Target: SDR family NAD(P)-dependent oxidoreductase from Eubacteriales.

Target sequence: MKYALVTGATSGLGKEIAKRVAESGWYVFACGRNERSLEELRKTTYVHPLCVDVTKQESIDAAFEEVSGVTDKLDAIINFSGVQQMASLVEGNIDIVSDMLEVNLMGMVRMNKTFFPLIKNANGRIINCSSECGWMTPQPFNGPYTLSKYAVEAYNDSLRRELMFVDVPVIKIQPGSFKTAMHGTTAKSFDRLSNSTTMYNDVLEKMKFMMDIELKMANDPKYLVDAVMKALQSNNPKQKYRVKNSPILGFVEIWHPEIVDTTYKKVLSSKLVGEVINKVKDKIDK

Starting minibinder sequence: MTEEDLRKLAAYRKRLRELRVQFLAAVAENSPAGLKKVEKFADQMEATMLKMIPTSDDIAELENLVFIYTDMQFNLPGARYNN

Co-folded model of the target and the binder:
């Protein structure tokens, strides 16, 4: 019997991953905070729900004790806990930056460190969820998320190089935009930012409009779940799996920063985008 | 909308599709001659889209114009930078 632990398993992509891993014949510890979602997951054969807050070491320690009561080894850990909130880096509550780092980075660090003895016993592997935002040029108003995912990239690659000396693979997954339950959280964070800003009203209106369009065009979760299964089941996994990353944003990475800045300013100050927004508002208000 | 307005909008849609094909092909040339074409087609695309906005009643189409515009703007610096 192979054993896996999945964080962020009560919602969205993490839930689909936990189910697919269990369907492939693994015993899965599905971690999350939502009790109703955890109880629903228990109905799936070989899924063991765990209530875990990745920002609290004591919650993780309790989960470790429960896992250790079932198995002395963990063949894989799949870190998929994450949050995304849009914010200004100079207006509003700065705690959004540290809070996002706690979930997206430190939660992953705590989970990997605490469970490592079991992973080593299995000669298992670590799979960390990054993002296209972790390696692409930062976007305005996505600063806290980008900071957290840049940190995950550095952490992942440092850990990979450390653990190669003990033959534990560390794999990062770099998802693009996928249809998830995160739409509500991201939309709420944009609303808070738009309602509280004194400097960015016009720019944020355009940014929100473009973000809403991008979310409508978000990819099918199946592509991401398939990539995670390849990372899990391959005898010789790749160091990274890029999944439906934006081709244009990847191309932007080689540009001089002033060119990137000018392009964002042109787009977010565009007369054309402003006219579309006004036309759409007039249409909806009728 | 008059029949004339419908004909104009249909013409703008066709023009934009043709211009976008030409724009992307010019970007792919990656040459000094291609760069001049890229800038010309981008200007013509923007002008065409601006004429479509007051005429179109289709929200999905209007949203797609923003997508096309953004994609166009992010392709322009790449062509200039490489040449």
């Amino acid at each position: 019997m192979k054993y896996a632990l999945v964080t962020g398993a009560t919602s969205g992509l993490g839930k689909e991953i936990a189910k697919r891993v269990a369907e492939s014949g693994w015993y899965v510890f599905a971690c999350g905070r939502n009790e109703r979602s955890l109880e629903e997951l228990r109905k799936t054969t070989y899924v063991h729900p765990l209530c875990v807050d990745v920002t609290k070491q004591e919650s993780i320690d309790a989960a470790f004790e429960e896992v250790s009561g079932v198995t002395d080894k963990l063949d894989a850990i799949i870190n998929f806990s994450g949050v995304q909130q849009m914010a200004s880096l100079v207006e509003g509550n700065i705690d959004i930056v540290s809070d996002m780092l706690e979930v997206n980075l430190m939660g992953m660090v705590r989970m990997n460190k605490t469970f490592f003895p079991l992973i080593k016993n299995a000669n298992g592997r670590i799979i960390n969820c990054s993002s296209e935002c972790g390696w692409m040029t930062p976007q305005p108003f996505n600063g806290p998320y980008t900071l957290s995912k840049y940190a995950v990239e550095a952490y992942n690659d440092s850990l990979r190089r450390e653990l190669m000396f003990v033959d534990v693979p560390v794999i990062k997954i770099q998802p693009g935009s996928f249809k998830t339950a995160m739409h509500g959280t991201t939309a709420k964070s944009f609303d808070r930012l738009s309602n509280s800003t004194t400097m960015y009203n016009d720019v944020l209106e355009k940014m929100k409009f473009m973000m809403d369009i991008e979310l409508k065009m978000a990819n099918d979760p199946k592509y991401l779940v398939d990539a995670v299964m390849k990372a899990l089941q391959s005898n010789n996994p790749k160091q990274k799996y890029r999944v439906k990353n934006s081709p244009i944003l990847g191309f932007v990475e080689i540009w001089h920063p002033e060119i990137v800045d000018t392009t964002y300013k042109k787009v977010l100050s565009s007369k054309l985008v402003g006219e579309v927004i006004n036309k759409v508002k007039d249409k909806i208000d009728k | 909308m008059t029949e004339e307005d419908l004909r104009k909008l249909a013409a703008y849609r066709k023009r934009l599709r043709e211009l976008r094909v030409q724009f992307l092909a010019a970007v792919a040339e990656n040459s000094p001659a291609g760069l001049k074409k890229v800038e010309k087609f981008a200007d013509q695309m923007e002008a065409t889209m601006l004429k479509m906005i007051p005429t179109s009643d289709d929200i999905a189409e209007l949203e797609n114009l923003v997508f096309i515009y953004t994609d166009m703007q992010f392709n322009l610096p790449g062509a200039r930078y490489n040449n």

All structures and binding changes described here were predicted by a computational model, not measured.

## Variant 1

The binder swaps D57->E + E63->P + F67->Q were expected to weaken the complex greatly. In the starting design, loop residue D57 had made a backbone hydrogen bond to target K283. On helix 3, E63 had lain against target F209 and I213 and formed a salt bridge with K216, while F67 had touched target M217. The variant could not be placed reliably. Proline removed the charge and may have distorted the helix, but its effect was not isolated.

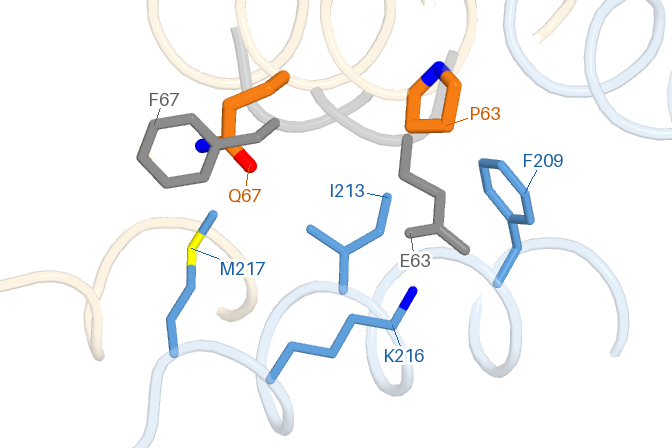
E63->P + F67->Q near target F209, I213, K216 and M217, with old side chains gray, new ones orange and target residues blue. These views use one predicted model apiece and draw its polar contacts as dashes; a bond that most other predictions lack is treated as absent in the text.

## Variant 2

L50->Y, in binder helix 2, strongly disfavored predicted binding. The leucine had rested on target L272. No dependable binding geometry emerged with tyrosine, so contacts could not explain the loss.

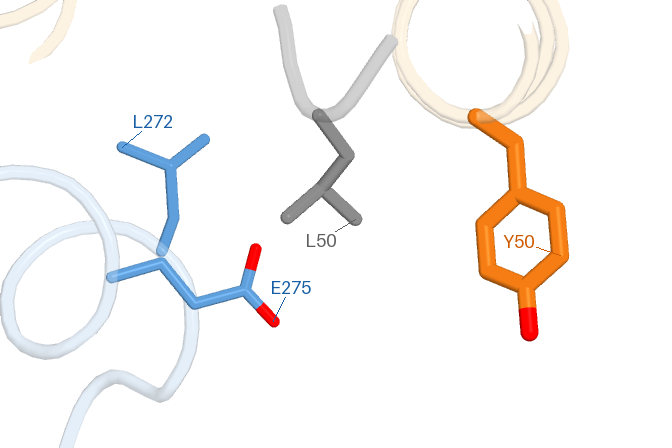
L50->Y laid onto the earlier design's pose, beside target L272 and E275.

## Variant 3

Against the incumbent, still the starting design, L62->F + Y69->F + N82->D was predicted to give a far poorer binder. L62 had contacted target K279 and V280, while N82 had no stable partner. Y69 had sat among target V267, L272 and V273 and hydrogen-bonded to S270. Phenylalanine lacks tyrosine's hydroxyl, but with the variant's placement uncertain, no single swap could be blamed.

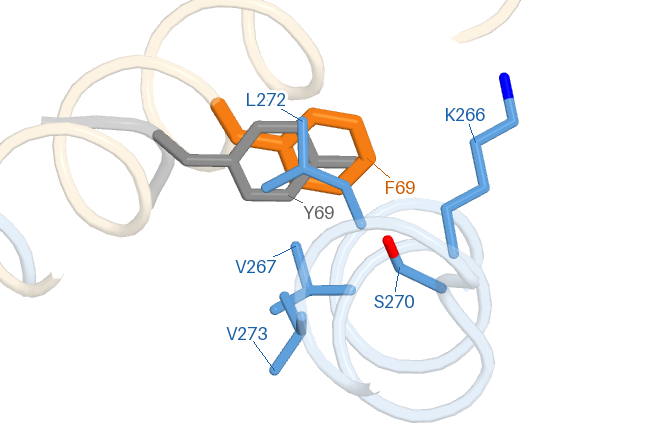
Y69->F among target V267, S270, L272 and V273.

## Variant 4

Incorporating V66->A + T70->I + Q73->I into helix 3 boosted predicted affinity. A66 kept target F209, V273 and V276 but lost I213. Whereas T70 had only grazed the target, I70 packed against its F209, V267 and V273, plausibly suiting that nonpolar patch. I73 exchanged target K266 for T263.

The binder also shifted: its V27 and N30 reached target residues 254–256, while its I53 and P54 lost their backbone hydrogen bonds to target K279. All three swaps were carried forward.

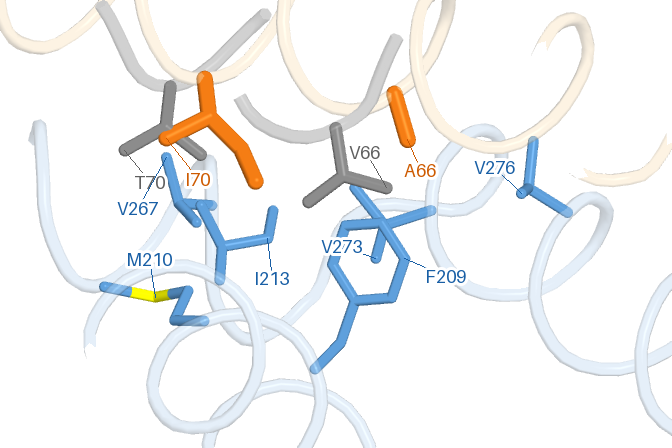
V66->A + T70->I facing target F209, I213, V267, V273 and V276.

## Variant 5

The computed outcome of the reversion I73->Q was a large loss. Glutamine kept target V267 but touched K266 instead of T263, and the binder slid back, surrendering its V27 and N30 contacts. In this background, isoleucine appeared to support the shifted arrangement.

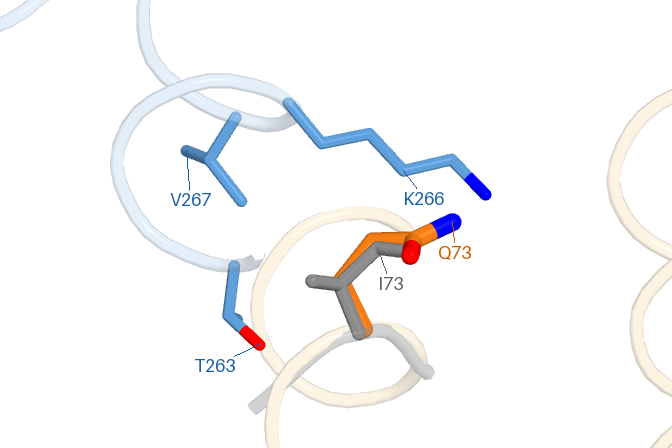
I73->Q beside target T263, K266 and V267.

## Variant 6

L50->E + N83->D was expected to weaken the complex severely. L50 had leaned on target K271 and L272, and the terminal N83 had only brushed target R242. Glutamate may be a poor partner for target leucine, although the swaps were not separated and no trustworthy structure resulted.

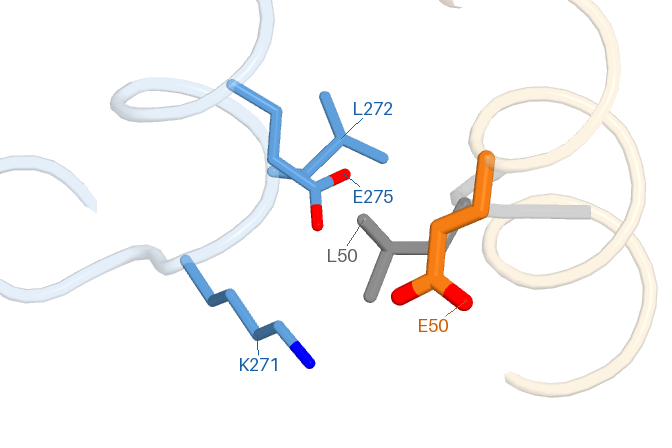
L50->E near target K271, L272 and E275.

## Variant 7

L50->Y, now made in variant 4, again strongly disfavored modelled binding. Tyrosine lost target K271, reached E275 and hydrogen-bonded to the L272 backbone. The binder moved, regaining its backbone bonds to target K279 but releasing target residues 254–256. The local gains apparently did not compensate.

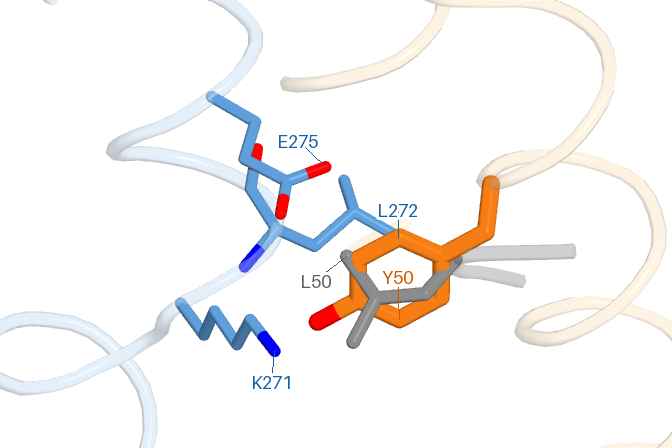
L50->Y near target K271, L272 and E275.

## Variant 8

Relative to the incumbent, L62->V was predicted to leave a much poorer binder. This helix 3 residue kept target K279 and added V276, but the binder shifted and its V27 and N30 disengaged. That movement, or valine's lower helix propensity, may have been responsible.

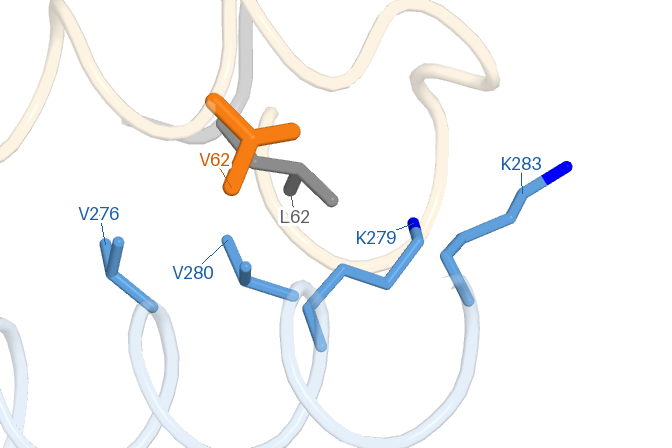
L62->V facing target V276, K279, V280 and K283.

## Variant 9

Introducing F74->M sharply reduced predicted affinity. The helix 3 phenylalanine had occupied a largely hydrophobic site formed by target M210, I248, F251, T263, Y264 and V267. The variant had no convincing placement, suggesting that flexible methionine could not replace the broad, rigid ring.

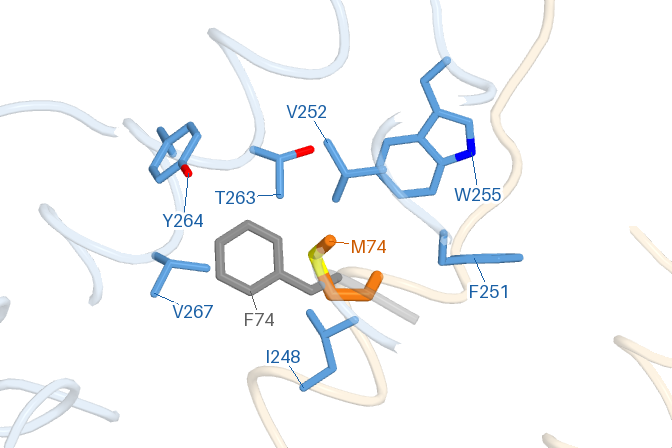
F74->M among target I248, F251, W255, T263, Y264 and V267.

## Variant 10

For target engagement, A66->V + P77->Q yielded a predicted improvement. The restored V66 contacted target V276. P77 had lain against target W255, whereas Q77 hydrogen-bonded to target T262, and removing proline may also have steadied helix 3.

The binder repositioned, losing its V27 and N30 contacts while its I53, P54 and E63 engaged target V276, K279 and I213, respectively. Both swaps entered the incumbent, their separate contributions unresolved.

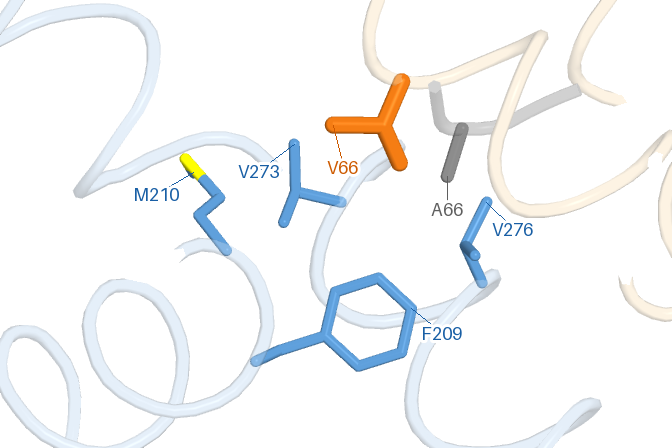
A66->V facing target F209, M210, V273 and V276.

## Variant 11

L50->Y + P54->E was expected to leave the complex about as stable as before. Y50 again reached target E275 and the L272 backbone. E54 preserved the hydrogen bond to target K279, a backbone interaction needing no particular side chain. Either the new background or E54 could have made tyrosine tolerable here. Neither swap was retained.

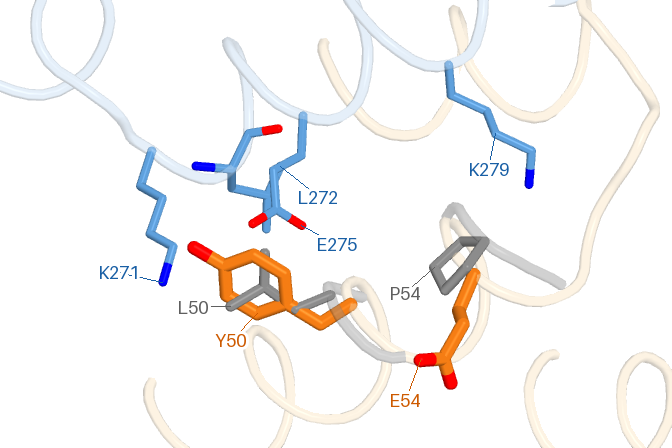
L50->Y + P54->E beside target K271, L272, E275 and K279.

## Variant 12

S56->Y + D71->Y + I73->H heavily disfavored computed binding. Loop position 56 still only skimmed target K279, and Y71 gained packing against target F251. However, H73 lost target T263 and V267, keeping only K266, while binder N75 left target W255 and binder Q77 lost its hydrogen bond. These losses along helix 3 may have outweighed the added aromatic contact.

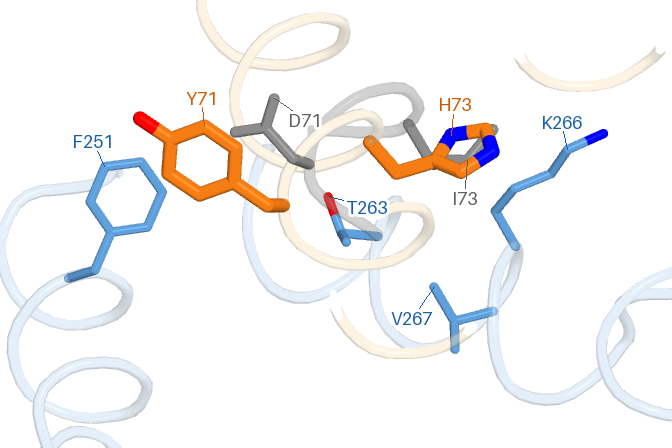
D71->Y + I73->H near target F251, T263, K266 and V267.

## Variant 13

Compared with the incumbent, S56->E + I59->V + F74->H was predicted to bind far more weakly. S56 had been peripheral, I59 had touched target K283, and F74 had nestled among target F251, V252, W255, V260 and T263. Placing polar histidine there was a plausible cause, though the combined swaps and uncertain geometry left this open.

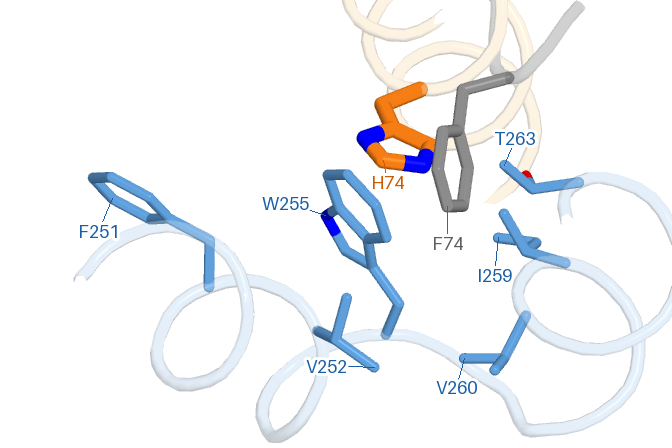
F74->H among target F251, V252, W255, V260 and T263.

## Variant 14

Incorporating F74->I + Y81->Q greatly lowered expected affinity. I74 retained target F251, V252 and W255 but no longer reached V260 or T263. Near the end of helix 3, Q81 kept target I259 but lost H256 and E258. Both replacements covered less of the target than the rings had, which probably contributed.

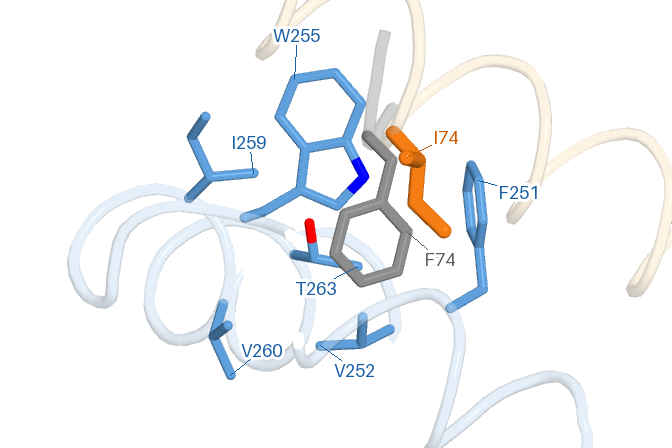
F74->I among target F251, V252, W255, V260 and T263.

## Variant 15

The modelled result of G78->A was a large loss of engagement. This helix 3 glycine had lightly touched target W255 and I259, whereas alanine made no lasting contact. The binder shifted, bringing its V27 and N30 onto target W255 but pulling I70 off target V267 and I73 off target K266. There may have been no room for even a methyl group.

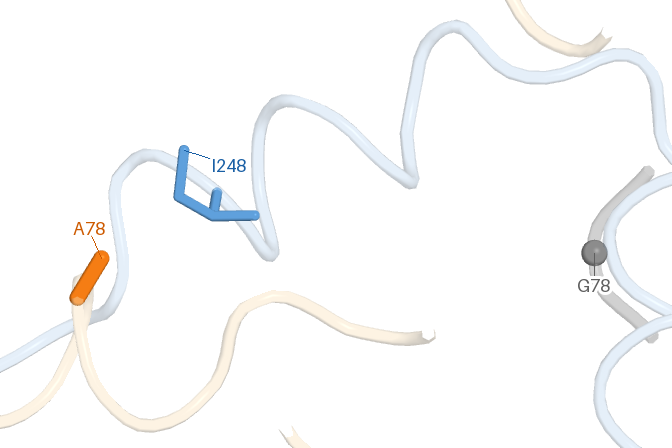
G78->A with the old binder laid onto the new pose, showing target I248.

## Variant 16

I73->Q, now made in variant 10, was expected to strengthen the complex. Glutamine kept target K266 and V267 and released T263, which binder Q77 picked up while losing its hydrogen bond to target T262. Unlike in variant 5, the binder stayed in place. With V66 and Q77 present, a polar side chain may have better suited the neighboring target lysine, although the contacts did not clearly explain the gain. The swap was retained.

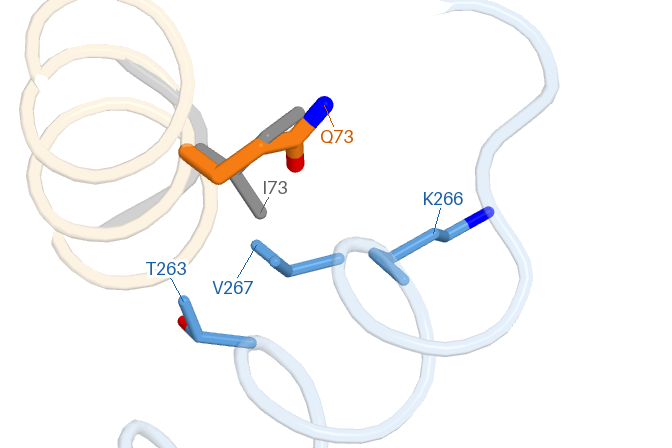
I73->Q beside target T263, K266 and V267.

## Variant 17

Q77->R had an essentially neutral influence on predicted binding. Arginine preserved the contacts with target T262 and T263 and extended to K266, where like charges may have offset the extra packing. The incumbent kept glutamine.

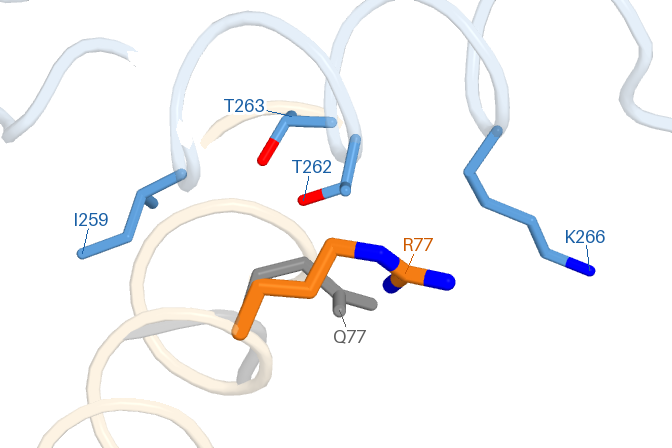
Q77->R near target I259, T262, T263 and K266.

## Final design and target preferences

Variant 16 was the best design overall. It differed from the start only by T70->I + P77->Q, yet was predicted to bind far better, with a confidently modelled interface.

Final sequence: MTEEDLRKLAAYRKRLRELRVQFLAAVAENSPAGLKKVEKFADQMEATMLKMIPTSDDIAELENLVFIYIDMQFNLQGARYNN

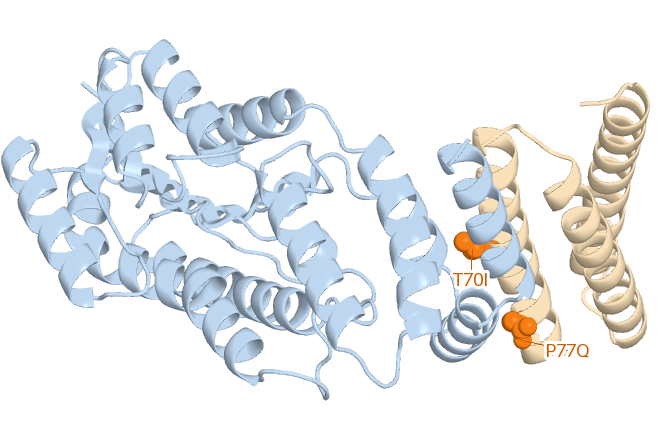
The final complex, with the target pale blue, the binder pale orange and the side chains from T70->I + P77->Q as orange spheres.

The predictions favored an interface carried by binder helix 3. Its nonpolar core placed V66 on target V276, Y69 on target V267, L272 and V273, and I70 on target M210 and V267. Aromatic F74 filled the site around target F251, V252 and W255, and Y81 covered target H256, E258 and I259. Binder E63 supplied a salt bridge to target K216, and L62 rested on target K279 and V280. From helix 2, L50 and I53 added aliphatic packing against target L272 and V276, respectively.

With V66 and I70 in place, the predictions favored long polar side chains at binder positions 73 and 77: glutamine at the first, and glutamine or arginine at the second. They disfavored shortening L62, enlarging G78 and every variant that replaced F74, as well as the combinations that removed E63 or Y69. Leucine remained the safest choice at position 50, and the preference at position 73 depended on the surrounding sequence.